# A minibinder at the tryptophan site of Tistrella phosphoglycerate mutase

A helical tryptophan is the most distinctive residue at this site on Tistrella phosphoglycerate mutase, the target of a 75-residue minibinder. All structures and binding changes here were computed, and none was measured.

Target sequence: MVAVTRWYWLRHAPLAASALGRIHGAGEAPVDLPAPMRAARIAHALPEGMRLVASPLARARDTASVLRPDLTARIEPGFIEQDFGLWEGRVHAEIEAAEPEAYAAFWRQPARARPPGGERYADVIARVAATVDRISAEADARPVVVVAHAGVVRAALAQALGLTPEQSISFVVDPLSLTRIDRIQMDDGAVLWRVETVNRPLPTGEDEPC

Starting binder: GDEDYEALSEEEREEVEAALKSFKALYVTGNDPEKVRRLARRIKRLERRFGRPAIEAVALRISPLLAWMYRLGVV

Here is the predicted structure of the unmutated complex.
């Protein structure tokens, strides 16, 4: 028997103006949540009877709450954004001025470099893959909707497509975009993947294209 | 790549370059978020005109760092 788990990845709402110019990974940052009518339109694009999951960060939890105020999201630590360690919350120009060599080295290879005190993007790929596999193995056939982060969505695509960190880090993932990935468990133990949609825009103040 | 960059006229390349440089110079300071958003919208309009690969190609020729900022959604 083939088992299909439909994974719907939603990136949280856009960062608020006060957060711009700073690094925000595992550190908290405010967002501009969609108004109730737009939140309802976005929620309408999501599957009925979903398993609602969110990253532990407030921006993900708050986005999930305005989309489905009738549900309580399951919090999954494995879906937190990349930890940028000592760079969390700091202004880019300040980091560059204080640590020019480390800052330059990171941007030469952002898929492989480790921010001081933080984690590599490859670490995010590993923990997202483990979390996806664990949740997919649970006895619950409902589609999984995850409100998370750009790095997490890229990591999910890396798992599905067998991509290197360098290949997957370049995916564009816009705020409130939808990425759908189906995990197909075969009878022989193999896992196949079907990427249905990547970075599909959802209503943000303009008519939704067909 | 090189095809996307070469598809732009010299005037178009200069327009995209100016927008990207202006955005980066202000964004990295953490100041004036309203102006940063206006500069970001300017880049989004250019993206709609020329496509993301063309914007990225110009960003790469300014610096690999700016190309990565664009790829990672900083813009």
């Amino acid at each position: 028997m083939v088992a299909v788990t439909r994974w719907y990845w939603l990136r949280h709402a856009p960062l608020a103006a006060s957060a711009l110019g700073r690094i925000h990974g595992a550190g908290e940052a405010p967002v501009d949540l969609p108004a109730p009518m737009r939140a309802a339109r976005i929620a309408h694009a999501l599957p009925e009877g979903m398993r609602l999951v969110a990253s532990p960060l407030a921006r993900a939890r708050d986005t999930a709450s305005v989309l489905r105020p009738d549900l309580t999201a399951r919090i999954e630590p494995g879906f937190i954004e990349q930890d940028f360690g000592l760079w969390e919350g700091r202004v880019h120009a300040e980091i560059e001025a204080a640590e020019p060599e480390a800052y330059a080295a990171f941007w030469r290879q952002p898929a492989r470099a480790r921010p001081p005190g933080g984690e590599r993007y490859a670490d995010v790929i590993a923990r997202v893959a483990a979390t996806v596999d664990r949740i997919s193995a649970e006895a619950d056939a409902r589609p999984v909707v995850v409100v998370a982060h750009a790095g997490v969505v890229r990591a999910a695509l890396a798992q599905a497509l067998g991509l290197t960190p360098e290949q997957s880090i370049s995916f564009v993932v816009d705020p409130l975009s939808l990425t759908r990935i189906d995990r197909i468990q075969m009878d022989d133990g193999a896992v196949l993947w079907r990427v249905e949609t990547v970075n599909r825009p959802l209503p943000t103040g303009e008519d939704e294209p067909c | 790549g090189d095809e996307d960059y070469e598809a732009l006229s010299e005037e178009e390349r200069e327009e995209v370059e100016a927008a990207l440089k202006s955005f980066k110079a202000l964004y990295v300071t953490g100041n004036d978020p309203e102006k940063v958003r206006r500069l970001a919208r300017r880049i989004k309009r250019l993206e709609r005109r020329f496509g993301r690969p063309a914007i990225e190609a110009v960003a790469l020729r300014i610096s690999p760092l700016l190309a990565w900022m664009y790829r990672l959604g900083v813009v």

In the starting model, the binder's fifth helix lay against that tryptophan, Trp107. Its second and third helices met target residues around Leu20 and His92, and its fourth reached Asp174.

## The Trp107 face and the Asp174 edge

For L72R, the prediction was much weaker binding than the starting design. Binder Leu72 had packed against target Trp107 and Ile169, and with arginine the model found no reliable pose. A charged group was presumably a poor match for those hydrophobic surfaces.

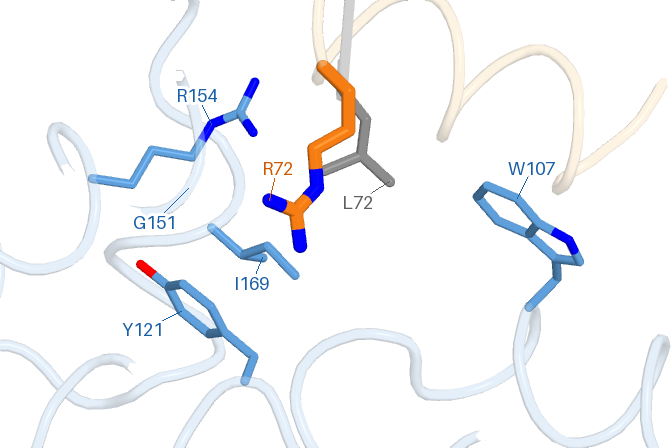
L72R overlaid on the earlier pose near Trp107, Arg154 and Ile169, with the old side chain gray, the new one orange and target residues blue. The close-ups each come from a single predicted structure, whose polar contacts are dashed; some don't hold up in repeat predictions, and the text doesn't count them.

According to the model, R52K left binding essentially unaffected. Arg52, on the binder's fourth helix, had formed a salt bridge with target Asp174, whereas lysine made no lasting contact. The bridge apparently contributed little, and the replacement was not kept.

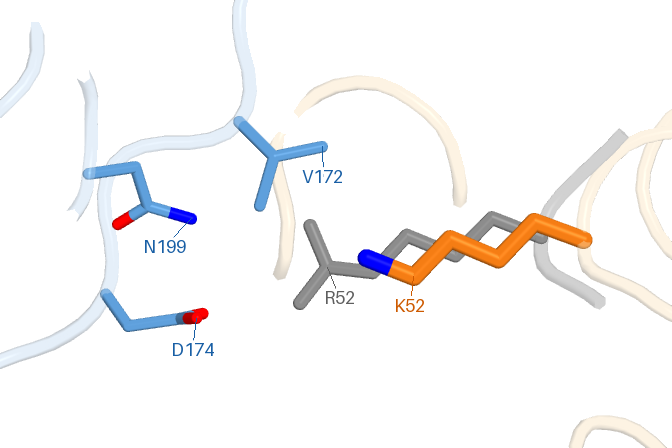
R52K with target Val172, Asp174 and Asn199.

The L65G mutant's predicted affinity sank below the running best. Binder Leu65 had rested on target Trp107, and the mutant had no dependable pose. Glycine removes that packing and tends to destabilize helices, either of which could explain the loss.

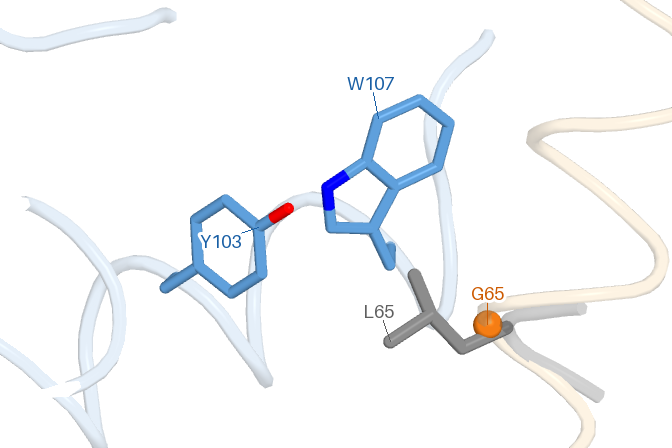
L65G with target Tyr103 and Trp107.

## The Leu20 loop and the neighboring aromatics

Y27F came out as probably looser than the running best. On the binder's second helix, phenylalanine packed against target Leu20 and Gly21 just as tyrosine had. That suggested a role for the hydroxyl, though the contacts did not reveal one.

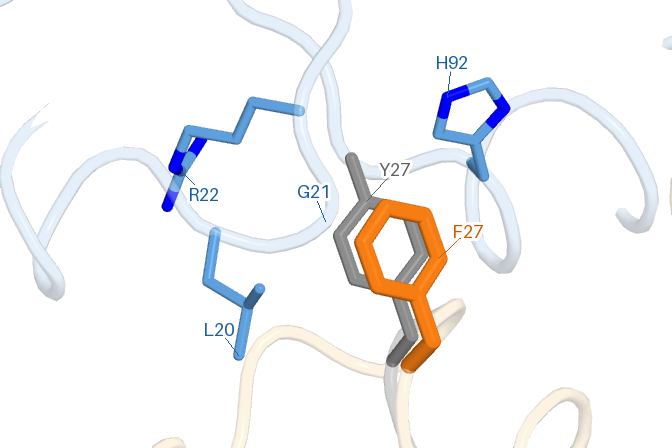
Y27F with target Leu20, Gly21, Arg22 and His92.

With L65Y, computed binding worsened sharply. Leucine's packing on target Trp107 gave way to an uncertain pose. A rigid phenol ring may have been too bulky for the space.

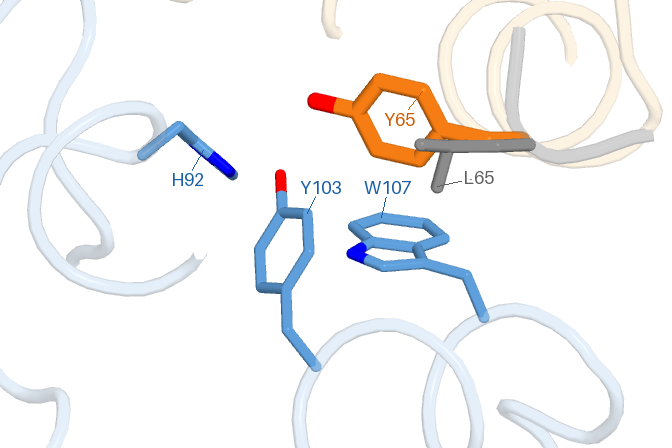
L65Y overlaid on the earlier pose, with target His92, Tyr103 and Trp107.

The model had Y27G/R37K greatly decreasing binding. Binder Tyr27 had covered target Leu20 and Gly21. Arg37, on the third helix, had packed on target Ala17, hydrogen-bonded to the Leu15 backbone and paired with Asp32. No convincing pose remained. Losing the ring was a plausible cause, but the two replacements could not be separated.

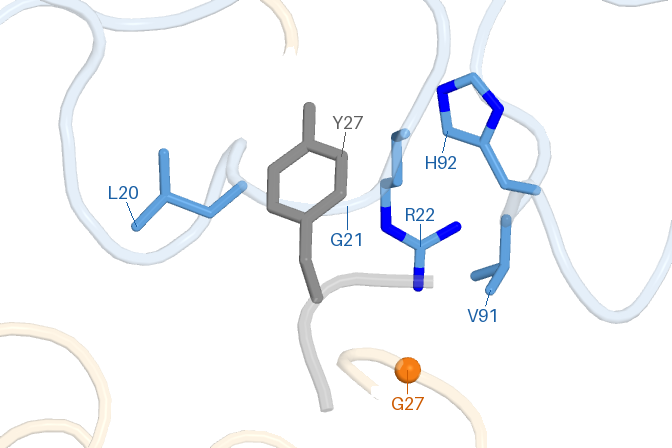
Y27G from the double mutant, overlaid on the earlier pose near target Leu20, Gly21 and His92.

The G30A mutant's affinity probably rose above the running best. Gly30, in a binder loop, had only grazed target Leu20, Gly21 and Val91, while alanine packed against Val91. Its methyl group seemed to fill a small hydrophobic gap. Elsewhere, binder Lys44 gained a salt bridge to target Asp174, and binder Val28 stopped packing on target Ala93. G30A was carried forward.

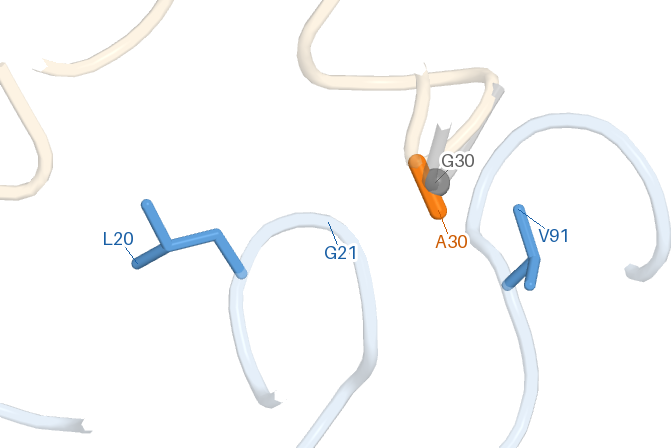
G30A with target Leu20, Gly21 and Val91.

R37Q was probably indistinguishable from the running best. Glutamine gave up the salt bridge to target Asp32 but retained packing on Ala17 and Leu20, so the charge looked dispensable. The binder kept Arg37.

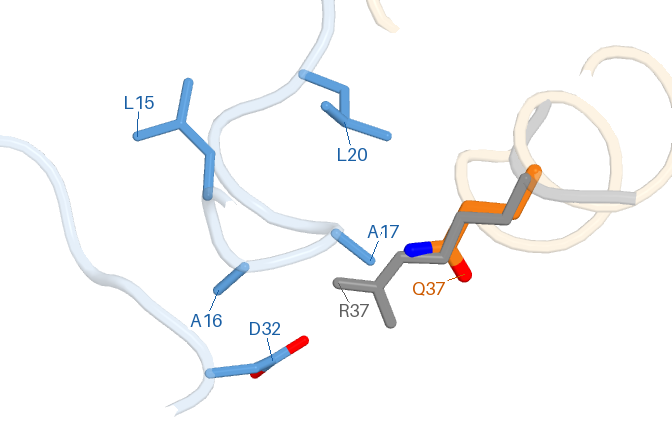
R37Q with target Ala17, Leu20 and Asp32.

## The Val91 region and the Arg154 rim

For Y27N/G73I, predicted binding fell steeply. Binder Tyr27 had lain on target Leu20 and Gly21, and loop residue Gly73 had brushed target Arg154. The mutant could not be placed reliably. Asparagine offers little hydrophobic surface and isoleucine could strain a glycine turn, so either might have been responsible.

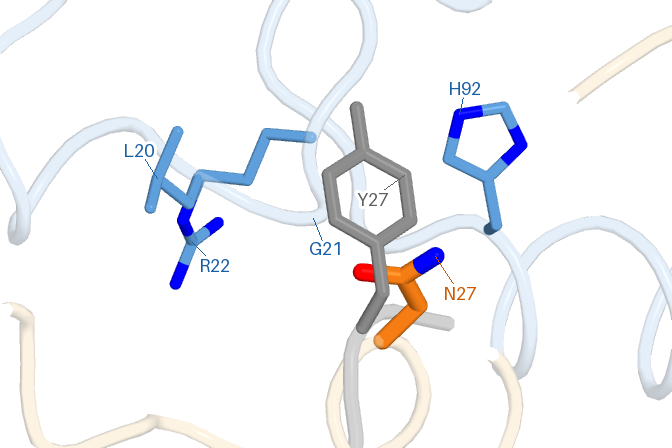
Y27N from the double mutant, overlaid on the earlier pose near target Leu20, Gly21 and His92.

According to the model, A30M/R71E greatly reduced binding. Binder Ala30 had packed on target Val91, while Arg71, on the fifth helix, had lightly touched target Arg154 and the Ser170 to Val172 stretch. The pose became uncertain. Methionine may have overfilled the gap, but the simultaneous charge reversal left the cause open.

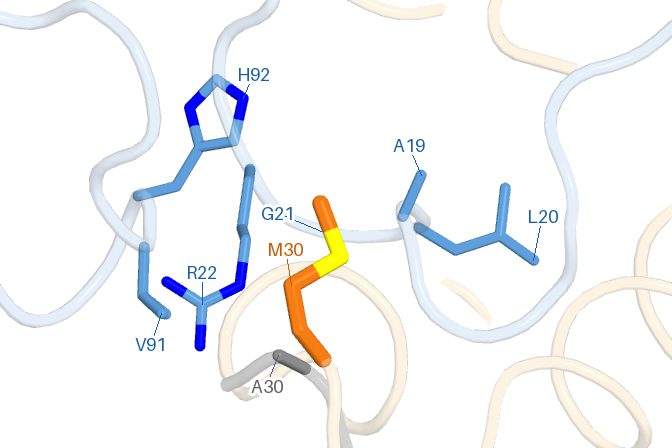
A30M from the double mutant, overlaid on the earlier pose near target Leu20, Gly21 and Val91.

The V36T mutant's affinity probably stayed level with the running best. On the binder's third helix, threonine packed against target Leu20 as valine had, and their similar branched shapes likely explained the tolerance. It was not adopted from this mutant.

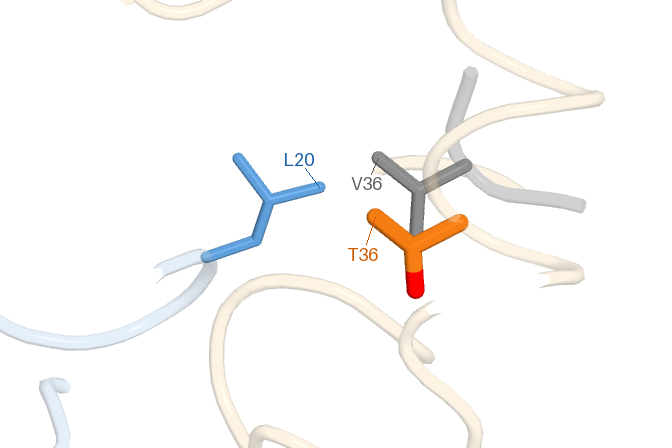
V36T with target Leu20.

T29I was probably far looser than the running best. Thr29, at the end of the binder's second helix, had made only glancing contact with target Val91 and Ala93, yet isoleucine left no trustworthy pose. Extra bulk or the missing hydroxyl might have disturbed the turn, but such light contacts did not explain so large a loss.

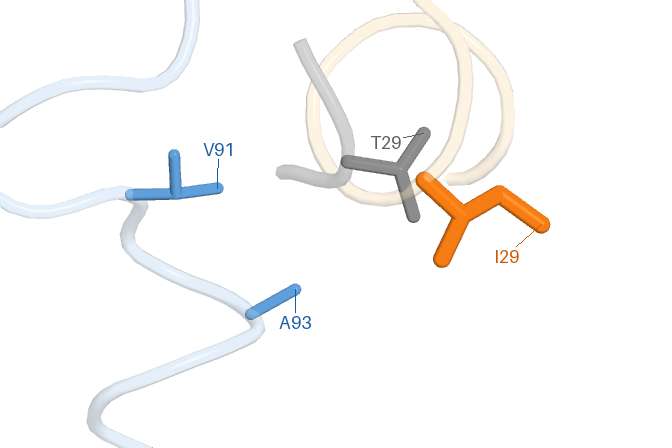
T29I with target Val91 and Ala93.

With R37L/R71G, computed binding worsened greatly. Leucine kept the contact with target Leu20 but lost Ala17 and the Asp32 bridge. Binder Gly71 made backbone hydrogen bonds to target Arg154 and Val173, and binder Leu72 gained one to target Arg11. Binder Arg52 left target Val172 and replaced Lys44 as Asp174's partner, while binder Leu65 lost target Tyr103. The interface seemed to have shifted, with the new hydrogen bonds failing to compensate, and neither replacement could be singled out.

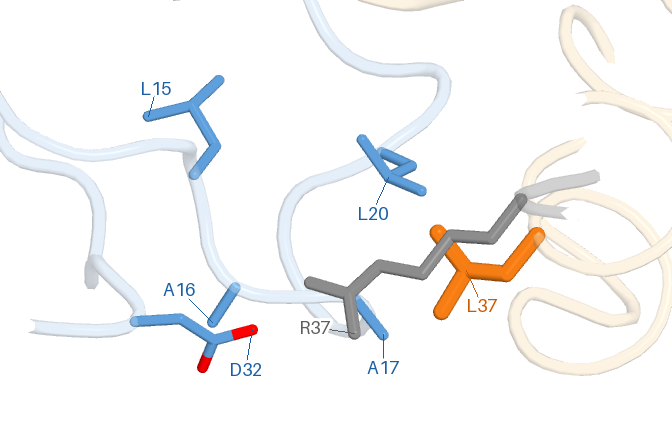
R37L from the double mutant, with target Ala17, Leu20 and Asp32.

## Around Tyr103, Trp107 and Leu20

The model had L65F decreasing binding. In the running best, binder Leu65 touched target Tyr103 and Trp107, and phenylalanine added His92. Binder Val28 regained target Ala93, while the bridge from binder Lys44 to target Asp174 disappeared. As with tyrosine, the ring may have been too large to seat well, despite reaching further.

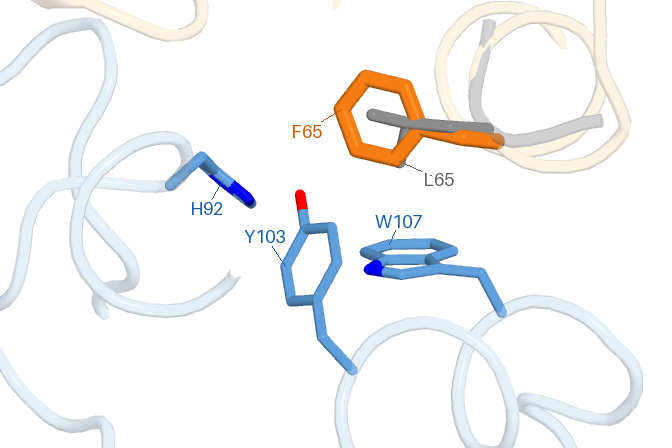
L65F with target His92, Tyr103 and Trp107.

The G73E mutant's affinity probably dropped below the running best. Glycine had skimmed target Arg154, but glutamate formed no stable contact, even with that positive charge nearby. Binder Arg52 regained target Asp174. However, hydrogen bonds from binder Trp68 to the target Trp107 backbone and from the binder Leu72 backbone to target Arg154 were lost. Glycine's flexibility may have helped the helix end settle.

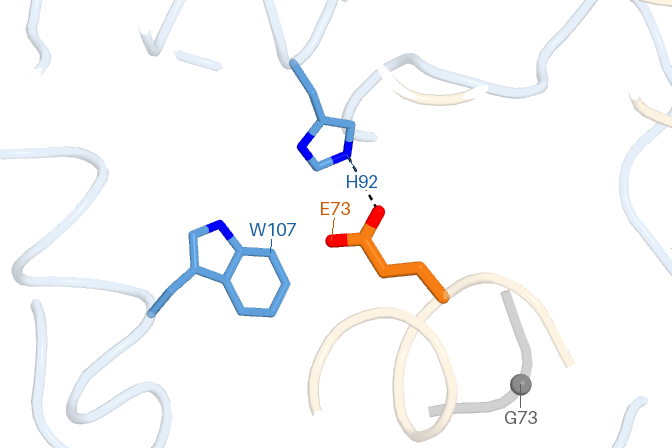
G73E with the old binder overlaid on the new pose, showing target His92 and Trp107.

L65T was probably tighter than the running best. Threonine kept the packing on target Trp107 and let go of Tyr103. The contacts alone did not explain the gain, but alongside glycine, phenylalanine and tyrosine, it suggested that a compact side chain fitted best. L65T joined G30A in the running best.

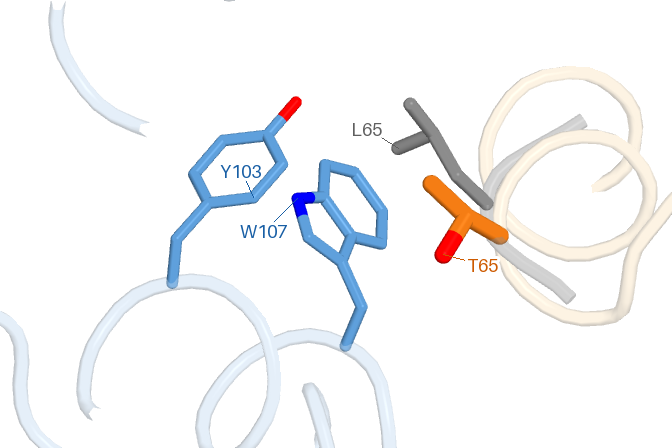
L65T with target Tyr103 and Trp107.

For K24F/V36T, predicted binding improved. Position 24, on the binder's second helix, had no persistent target contact as either lysine or phenylalanine, and Thr36 preserved valine's packing on target Leu20. Binder Val28 regained target Ala93, binder Pro33 picked up target Ser18, and binder Arg71 hydrogen-bonded to target Ser170. Binder Lys44 and Leu72 lost their polar links to target Asp174 and Arg154, respectively. V36T's earlier neutrality hinted at an indirect effect of Phe24, but K24F was never tested alone. Both replacements were kept.

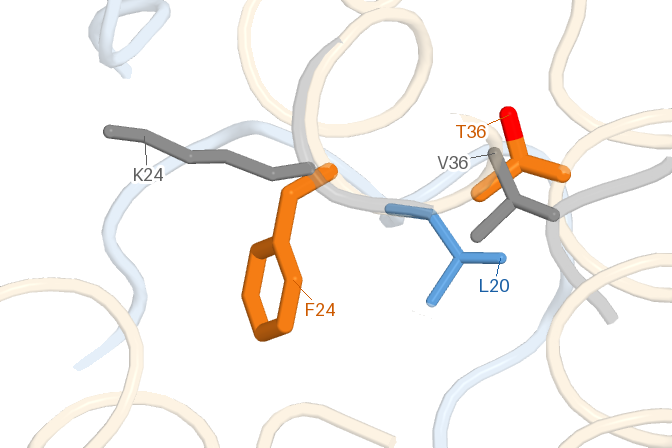
V36T and K24F, with target Leu20.

## What the target wants from a binder

The best design overall was K24F/G30A/V36T/L65T, with a confidently modelled interface and much stronger predicted binding than the start.

Final binder: GDEDYEALSEEEREEVEAALKSFFALYVTANDPEKTRRLARRIKRLERRFGRPAIEAVALRISPTLAWMYRLGVV

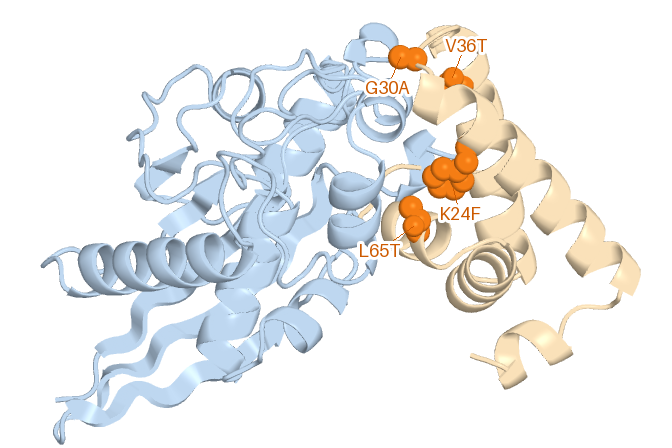
The whole final complex, with the target pale blue, the binder pale orange and side chains differing from the start as orange spheres.

The predictions favored hydrophobic cover for target Trp107 and Ile169, supplied by binder Trp68 and Leu72, with Met69 and a compact threonine at 65 also against Trp107. They disfavored arginine at 72 and either glycine or an aromatic ring at 65.

On the other patch, they favored binder Tyr27 over target Leu20 and Gly21, alanine at 30 against target Val91, and valine or threonine at 36 against Leu20. Binder Val28 packed on target His92 and Ala93 and paired backbones with Ala93, although it, like Trp68 and Met69, was never varied.

The salt bridges to target Asp32 and Asp174 looked negotiable. Binder Thr29 and Gly73 were better left alone despite their slight contacts, and both mutants that replaced Arg71 fared poorly, though each carried another change. Overall, the predictions favored well-fitted packing over added bulk or charge.